Researcher: The target is DhaM, the phosphoryl donor subunit of dihydroxyacetone kinase from Alicyclobacillus: MDGAGIVIVSHSGKLSTGLAELLHQVAPNVQVAVASASSETLGTSAESIRSAIFEMPQSHHVIVLFDLGSSLLNAEVALELLDSATQARVHLVDAPLVEGAVAAAVALQSGLSWEEAVRQAQSARMTPKIAT

The starting binder is a nanobody, numbered sequentially along its chain: QVQLQESGGGLVQAGGSLRLSCTYSGQISNIVLMGWFRQAPGKERETVATILLRSGRTQYADAVKGRFTISRDNAKDTVYLEMNSLKPEDTAVYYCASLSRKDRYGPEYNWGQGTQVTVSS

This is the structural model for those sequences.
Amino acid sequence: MDGAGIVIVSHSGKLSTGLAELLHQVAPNVQVAVASASSETLGTSAESIRSAIFEMPQSHHVIVLFDLGSSLLNAEVALELLDSATQARVHLVDAPLVEGAVAAAVALQSGLSWEEAVRQAQSARMTPKIAT
Amino acid sequence: QVQLQESGGGLVQAGGSLRLSCTYSGQISNIVLMGWFRQAPGKERETVATILLRSGRTQYADAVKGRFTISRDNAKDTVYLEMNSLKPEDTAVYYCASLSRKDRYGPEYNWGQGTQVTVSS
Repeated sequence: MDGAGIVIVSHSGKLSTGLAELLHQVAPNVQVAVASASSETLGTSAESIRSAIFEMPQSHHVIVLFDLGSSLLNAEVALELLDSATQARVHLVDAPLVEGAVAAAVALQSGLSWEEAVRQAQSARMTPKIAT
Repeated sequence: QVQLQESGGGLVQAGGSLRLSCTYSGQISNIVLMGWFRQAPGKERETVATILLRSGRTQYADAVKGRFTISRDNAKDTVYLEMNSLKPEDTAVYYCASLSRKDRYGPEYNWGQGTQVTVSS
């Protein structure tokens, strides 16, 4: 019903671009945008994040994943700069960046709702990479 | 429009402390973020610390973590930078800055005139 896309926020442009390429391979029908989060200029990272959110269709929900605390702060600033209608469709998700993004993208590629994609991303916090 | 006035700079010995103040006035209800920035001669301006006014969440440059603290006094419309364990490399002009939401989805940036901090060895 309502579509969803993923915004990747990282202080490293190479990291975010590489992750977006991985997501394209595993979830080719899921729209992914990247944003950089730099600590060196006031508000520039927040504008990058706002721009990435606006790359998504206005009817879509936006799942935002981030790597470090500075990326979180910049994402929070970006949300506070949005109107209330846009804020309502943007979701900051506290998850491991790579594992969470893959889980969200695969869920969306499989036709699951944005709510389920968020839950799948969050559950990556509990999934060990070394299982016995 | 937001008006910013810095104060508290000066000369201090290495290892010493200073407290910078930034008083803001004008259309302050739209301020989302306040921050301290610095610029040494011949170098680019860099972020020192920022604070989200609604949540109180802070961020610091790696070079100042554990030594500097940003804080806010709501009663005085003032943001502070407590600078401890100062080093000669902290010498710079320190600027207060604000980021405000405008009604048309664009941010408004405001900068103070700066206050000099000099740390001697």

What is the site like?

Modeller: It is mostly helical. The target offers hydrophobic Phe54, Leu72, Leu73, Val77 and Leu81 among charged Glu47, Arg50, Glu76 and Glu80, while loops contribute Leu42, Gly43 and Asp83. All structures and binding changes here are computed, not measured, and reflect how a structure prediction model rates each interface. Each mutant is compared with the parent, the best design so far.

Researcher: What does Leu52Lys/Tyr109Trp do to the nanobody?

Modeller: It is predicted to weaken binding. CDR2 trades a hydrophobic side chain for a charge, and CDR3 gets a larger ring. Neither the starting design nor the mutant is placed reliably on the target, so contacts cannot say why.

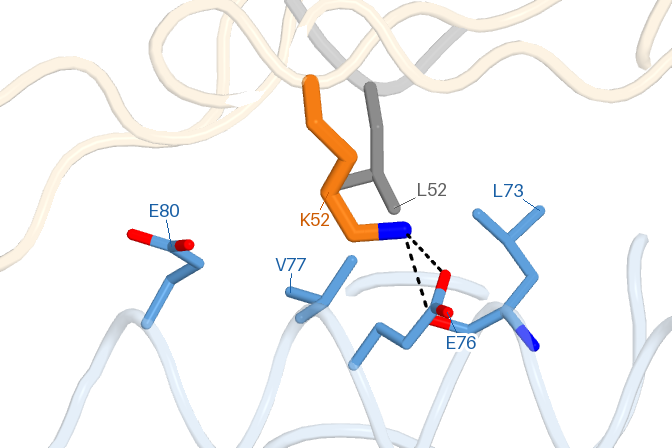
Leu52Lys with target Leu73, Glu76, Val77 and Glu80; the old side chain is gray, the new one orange and the target's residues blue. Throughout, dashed lines are the polar contacts of just the one model drawn; the text follows the consensus of the predictions, so the two can differ.

Researcher: And Arg54Tyr, in CDR2?

Modeller: Predicted affinity decreases. An aromatic ring replaces a flexible cation, but the binding geometry is too uncertain to explain the loss.

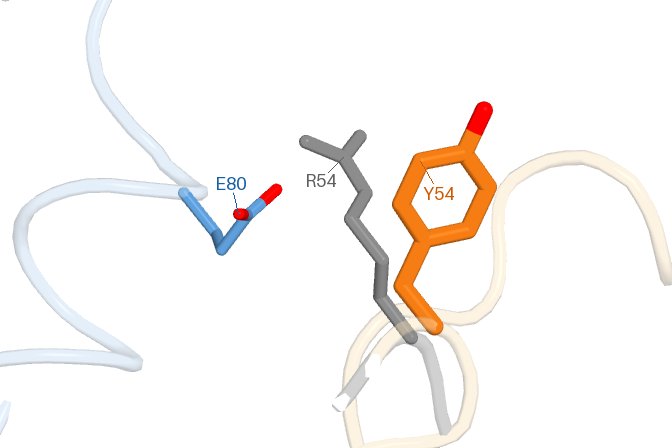
Arg54Tyr with target Glu80.

Researcher: How about Ser98Thr, at the base of CDR3?

Modeller: Predicted binding is essentially unchanged. Threonine keeps the hydroxyl and adds a methyl group. The position on the target stays unresolved, and the parent is kept.

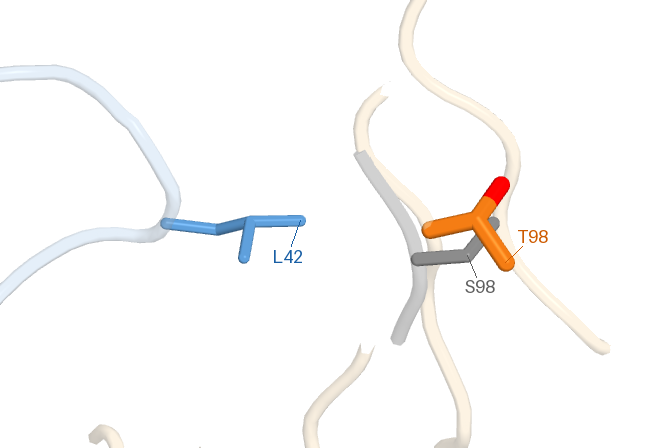
Ser98Thr with target Leu42.

Researcher: What about Arg101Asn/Pro107Lys?

Modeller: The predicted effect is negative. The pair moves a positive charge along CDR3 and removes proline's backbone constraint, with no dependable contacts to interpret.

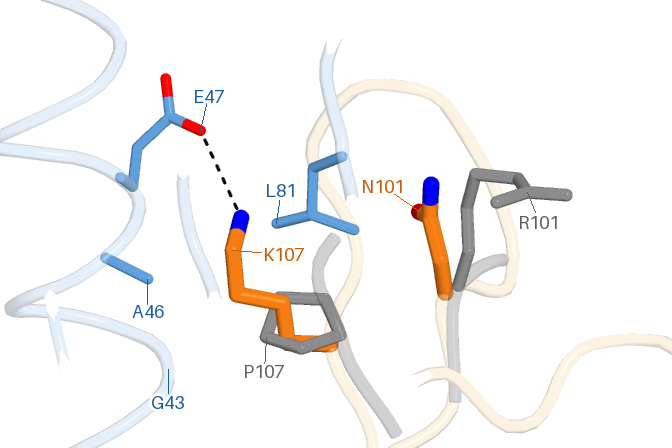
Arg101Asn/Pro107Lys with target Gly43, Ala46, Glu47 and Leu81, the old binder overlaid on the new pose.

Researcher: What happens with Val32Ser, in CDR1?

Modeller: It is predicted to impair binding. Serine is smaller and more polar, so lost hydrophobic surface may matter, though no trustworthy structure backs that up.

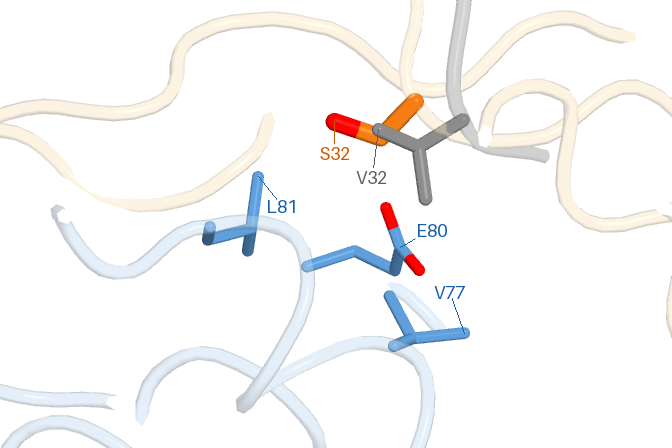
Val32Ser with target Val77, Glu80 and Leu81.

Researcher: And Arg101Thr?

Modeller: Predicted affinity falls. Both short, neutral replacements for this CDR3 arginine have now come with losses, and here the change stands alone. Its length or charge may be useful, but the placement remains uncertain.

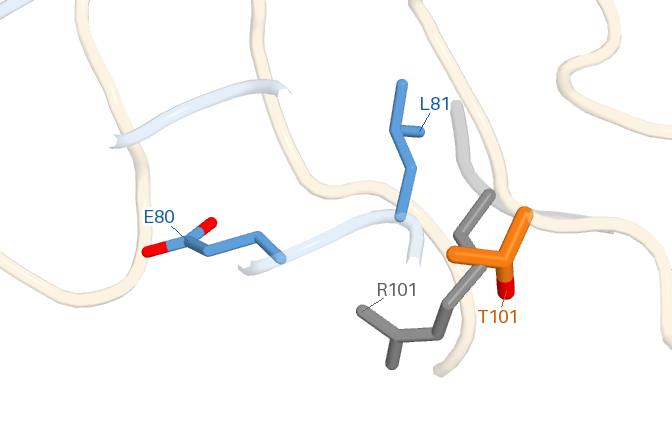
Arg101Thr with target Glu80 and Leu81.

Researcher: How does Arg57His/Ser100Val/Pro107His fare?

Modeller: The combination is predicted to weaken binding. CDR2 loses a dependable positive charge, while CDR3 exchanges a hydroxyl for hydrophobic bulk and proline for an imidazole. Without a settled complex, their effects cannot be separated.

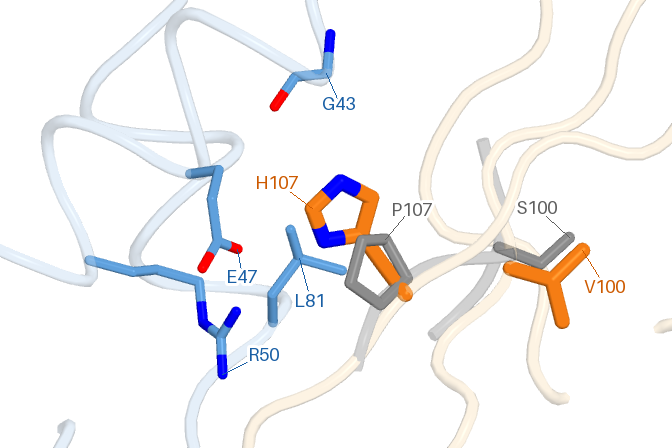
Ser100Val and Pro107His with target Gly43, Glu47, Arg50 and Leu81.

Researcher: What of Leu99Ala/Gly106Glu/Pro107Phe, all in CDR3?

Modeller: Their predicted effect is negative. They trim a hydrophobic side chain, replace flexible glycine with an acid and add a large ring. No reliable contacts point to a cause.

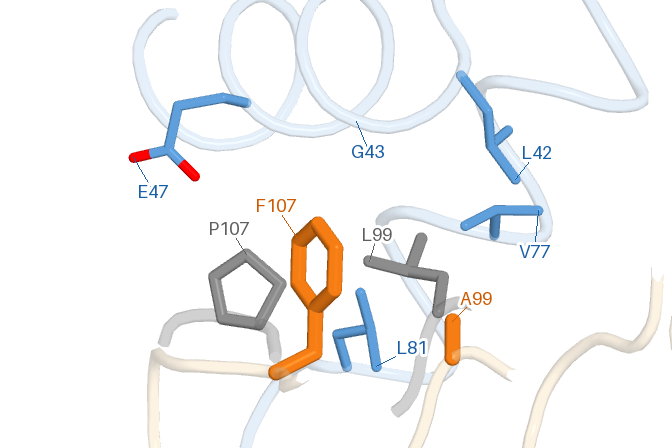
Leu99Ala and Pro107Phe with target Leu42, Gly43, Glu47, Val77 and Leu81.

Researcher: And Ser98Phe/Leu99Lys?

Modeller: Predicted affinity drops. Bulk and charge arrive side by side at the base of CDR3, and the model still cannot orient the binder with confidence.

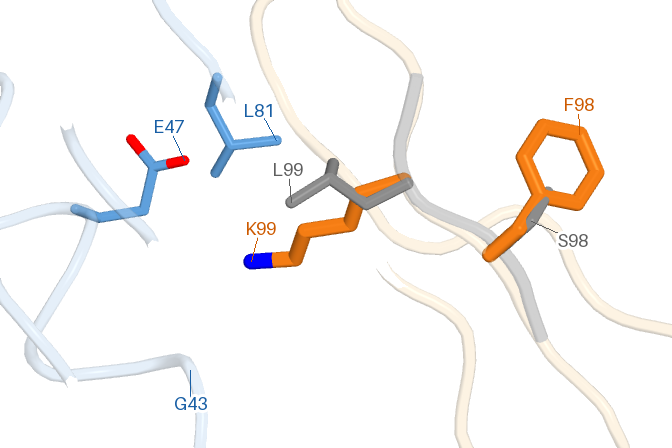
Ser98Phe/Leu99Lys with target Gly43, Glu47 and Leu81, the old binder overlaid on the new pose.

Researcher: What does Leu33Ile/Leu52Gln/Tyr105Arg do?

Modeller: It is predicted to impair binding. CDR1 gets a differently branched side chain, CDR2 a polar amide, and CDR3 a charge in place of a ring. Again the structures are too doubtful to give a reason.

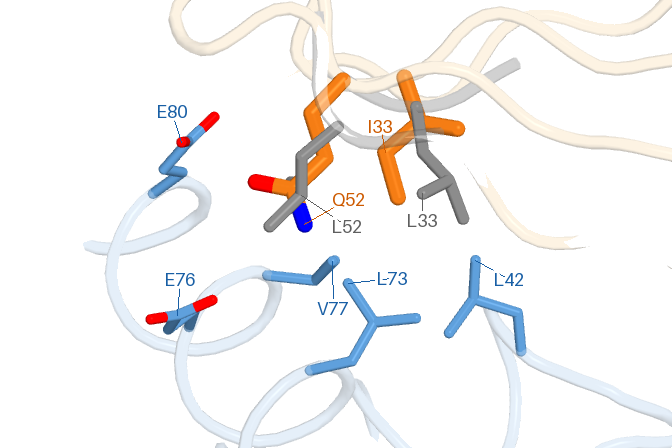
Leu33Ile and Leu52Gln with target Leu42, Leu73, Glu76, Val77 and Glu80.

Researcher: How about Arg57Lys/Leu99Ala/Tyr109Met?

Modeller: The predicted effect is negative. CDR2 keeps its charge, while CDR3 loses hydrophobic bulk and an aromatic ring. With no firm placement, the cause stays open.

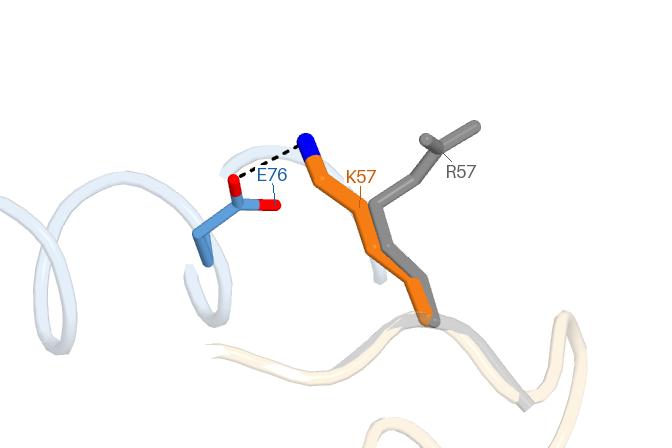
Arg57Lys with target Glu76, the old binder overlaid on the new pose.

Researcher: And Leu99Ile?

Modeller: That is predicted to strengthen binding, and it becomes the parent. The nanobody now takes a credible position, with Ile99 in CDR3 resting against the target's Leu42 and Leu81. Isoleucine keeps leucine's size and hydrophobicity but branches nearer the backbone, which may suit those leucines or steady the loop in this design. There are no reliable earlier contacts for comparison.

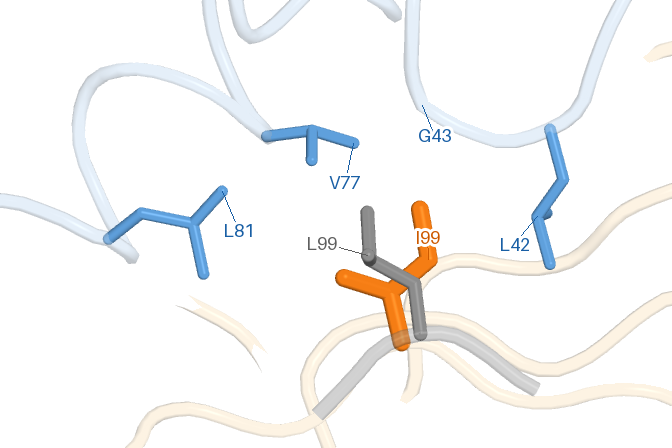
Leu99Ile with target Leu42, Gly43, Val77 and Leu81.

Researcher: What happens with Thr50Ser/Arg54Ala, in CDR2?

Modeller: Predicted affinity increases, so both changes are carried forward. Binder position 50 only grazes target Leu73, before and after. Arg54 lies against target Glu80 and forms a salt bridge with it, whereas Ala54 just brushes it. Meanwhile, the binder's Val32 gains contact with target Leu81. Smaller side chains may let the hydrophobic surfaces settle together, and an exposed salt bridge can be worth little because water competes for both charges. Neither change can be credited alone.

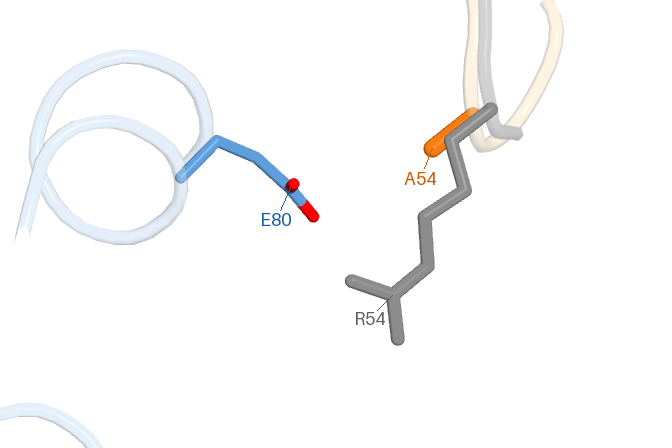
Arg54Ala with target Glu80.

Researcher: What about Ile99Ala/Pro107Phe?

Modeller: A large decrease in affinity is predicted. In the parent, Ile99 meets target Leu42 and Leu81, and Pro107 sits against target Glu47 and Leu81. The mutant no longer has a dependable placement. Alanine may leave a hydrophobic gap, phenylalanine may crowd the helices, or both. The parent stays.

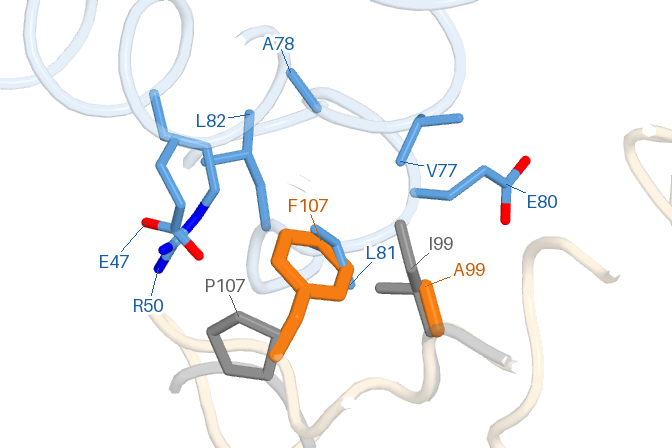
Ile99Ala/Pro107Phe overlaid on the parent's pose, with target residues including Glu47, Val77, Glu80 and Leu81.

Researcher: And Ile99Leu/Pro107Val/Tyr109Arg?

Modeller: It is predicted to improve binding greatly and becomes the parent. The restored Leu99 keeps contact with target Leu42 and exchanges Leu81 for Gly43. Val107 covers target Glu47 and Leu81, as proline does. At the end of CDR3, Tyr109 lies against target Leu42 and Gly43 and hydrogen bonds to Glu47. Arg109 instead makes a salt bridge with Glu47, while touching Leu42 and hydrogen bonding to its backbone. Arginine suits such a spot, with a nonpolar stem for the leucine and a charged tip for the acid and backbone.

Elsewhere, binder Leu33 gains contact with target Leu42, and binder Arg104 reaches Phe54 and forms a salt bridge with Asp83. The binder's Arg101 loses its salt bridge to Glu80, and Trp111 leaves Leu42. Arg109 is a plausible contributor, but the gain belongs to the combination. Since leucine returns here, the best shape at 99 probably depends on its neighbours.

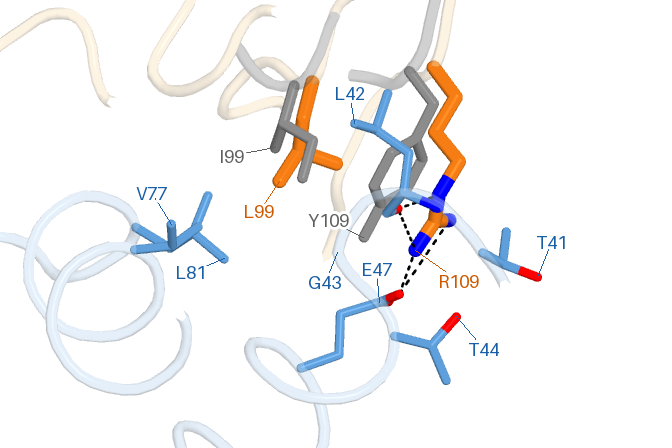
Ile99Leu and Tyr109Arg with target residues including Leu42, Gly43, Glu47 and Leu81.

Researcher: What does Ala54Arg/Val107Ile do?

Modeller: It is predicted to weaken binding, so the parent is kept. Ala54 by now rests on target Glu80, and Arg54 does the same without recovering its salt bridge. Ile107 meets target Glu47 and Leu81, as valine does, but binder Arg104 loses contact with Phe54. The added bulk finds no new partners and may nudge CDR3 aside, though either change could be responsible.

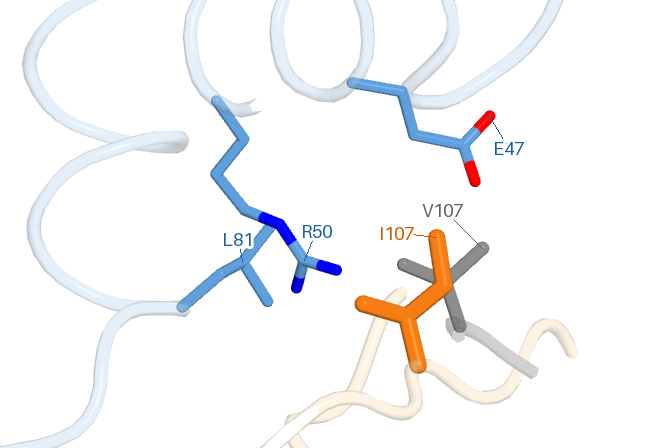
Val107Ile with target Glu47, Arg50 and Leu81.

Researcher: And Leu33Pro/Arg101Pro/Arg109Leu?

Modeller: The predicted effect is strongly negative, and the parent stays. In the parent, Leu33 contacts target Leu42 and Val77, Arg101 lies on Leu81 and hydrogen bonds to the Glu80 backbone, and Arg109 engages Leu42 and Glu47. The mutant has no reliable position. Proline and leucine side chains cannot supply those polar bonds, and the prolines may also distort CDR1 and CDR3.

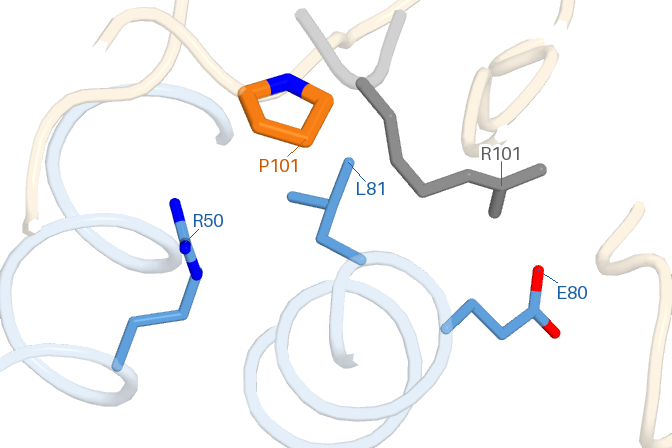
Arg101Pro with target Arg50, Glu80 and Leu81.

Researcher: Which design comes out best overall?

Modeller: The one carrying Thr50Ser/Arg54Ala/Pro107Val/Tyr109Arg, with leucine back at 99. Its predicted affinity is far higher than the starting design's, although its modelled interface is only moderately confident.

Its sequence is: QVQLQESGGGLVQAGGSLRLSCTYSGQISNIVLMGWFRQAPGKERETVASILLASGRTQYADAVKGRFTISRDNAKDTVYLEMNSLKPEDTAVYYCASLSRKDRYGVERNWGQGTQVTVSS

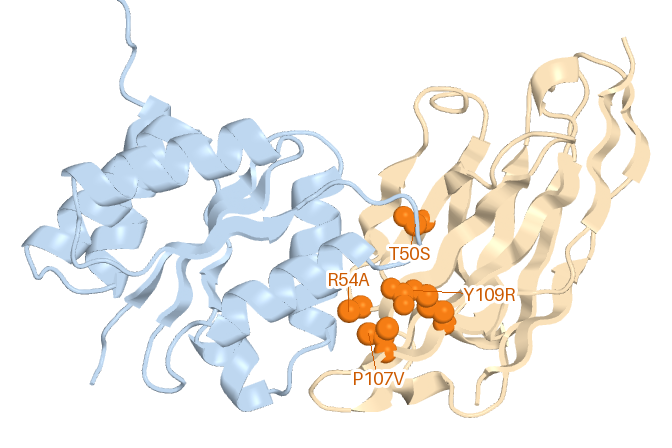
The whole final complex, with the target pale blue, the binder pale orange and side chains that differ from the start as orange spheres.

Researcher: So what does this target want from a binder?

Modeller: The predictions favor medium-sized hydrophobic side chains over the target's Leu42, Val77 and Leu81. The binder supplies Val32, Leu33, Leu52, Leu99 and Val107, helped by framework Phe37. Position 99 takes leucine or isoleucine, depending on context.

Around that patch, they favor arginines that combine side-chain packing with polar bonds. Binder Arg109 pairs with target Glu47 and the Leu42 backbone, Arg57 with Glu76, Arg104 with Asp83, and Arg101 with the Glu80 backbone. Binder Tyr105 adds a ring against target Phe54 and a backbone hydrogen bond to Arg50, while Gln59 meets Ser70 and Leu73. A nearby acid does not always call for arginine, since the best design has alanine at 54, facing Glu80.

The predictions disfavor serine at binder position 32, tyrosine at 54 and threonine at 101, each tested alone in the starting design. Also best avoided are alanine or lysine at 99, polar residues at 52, anything larger than valine at 107, and proline at 33 or 101, though that evidence comes only from combined changes.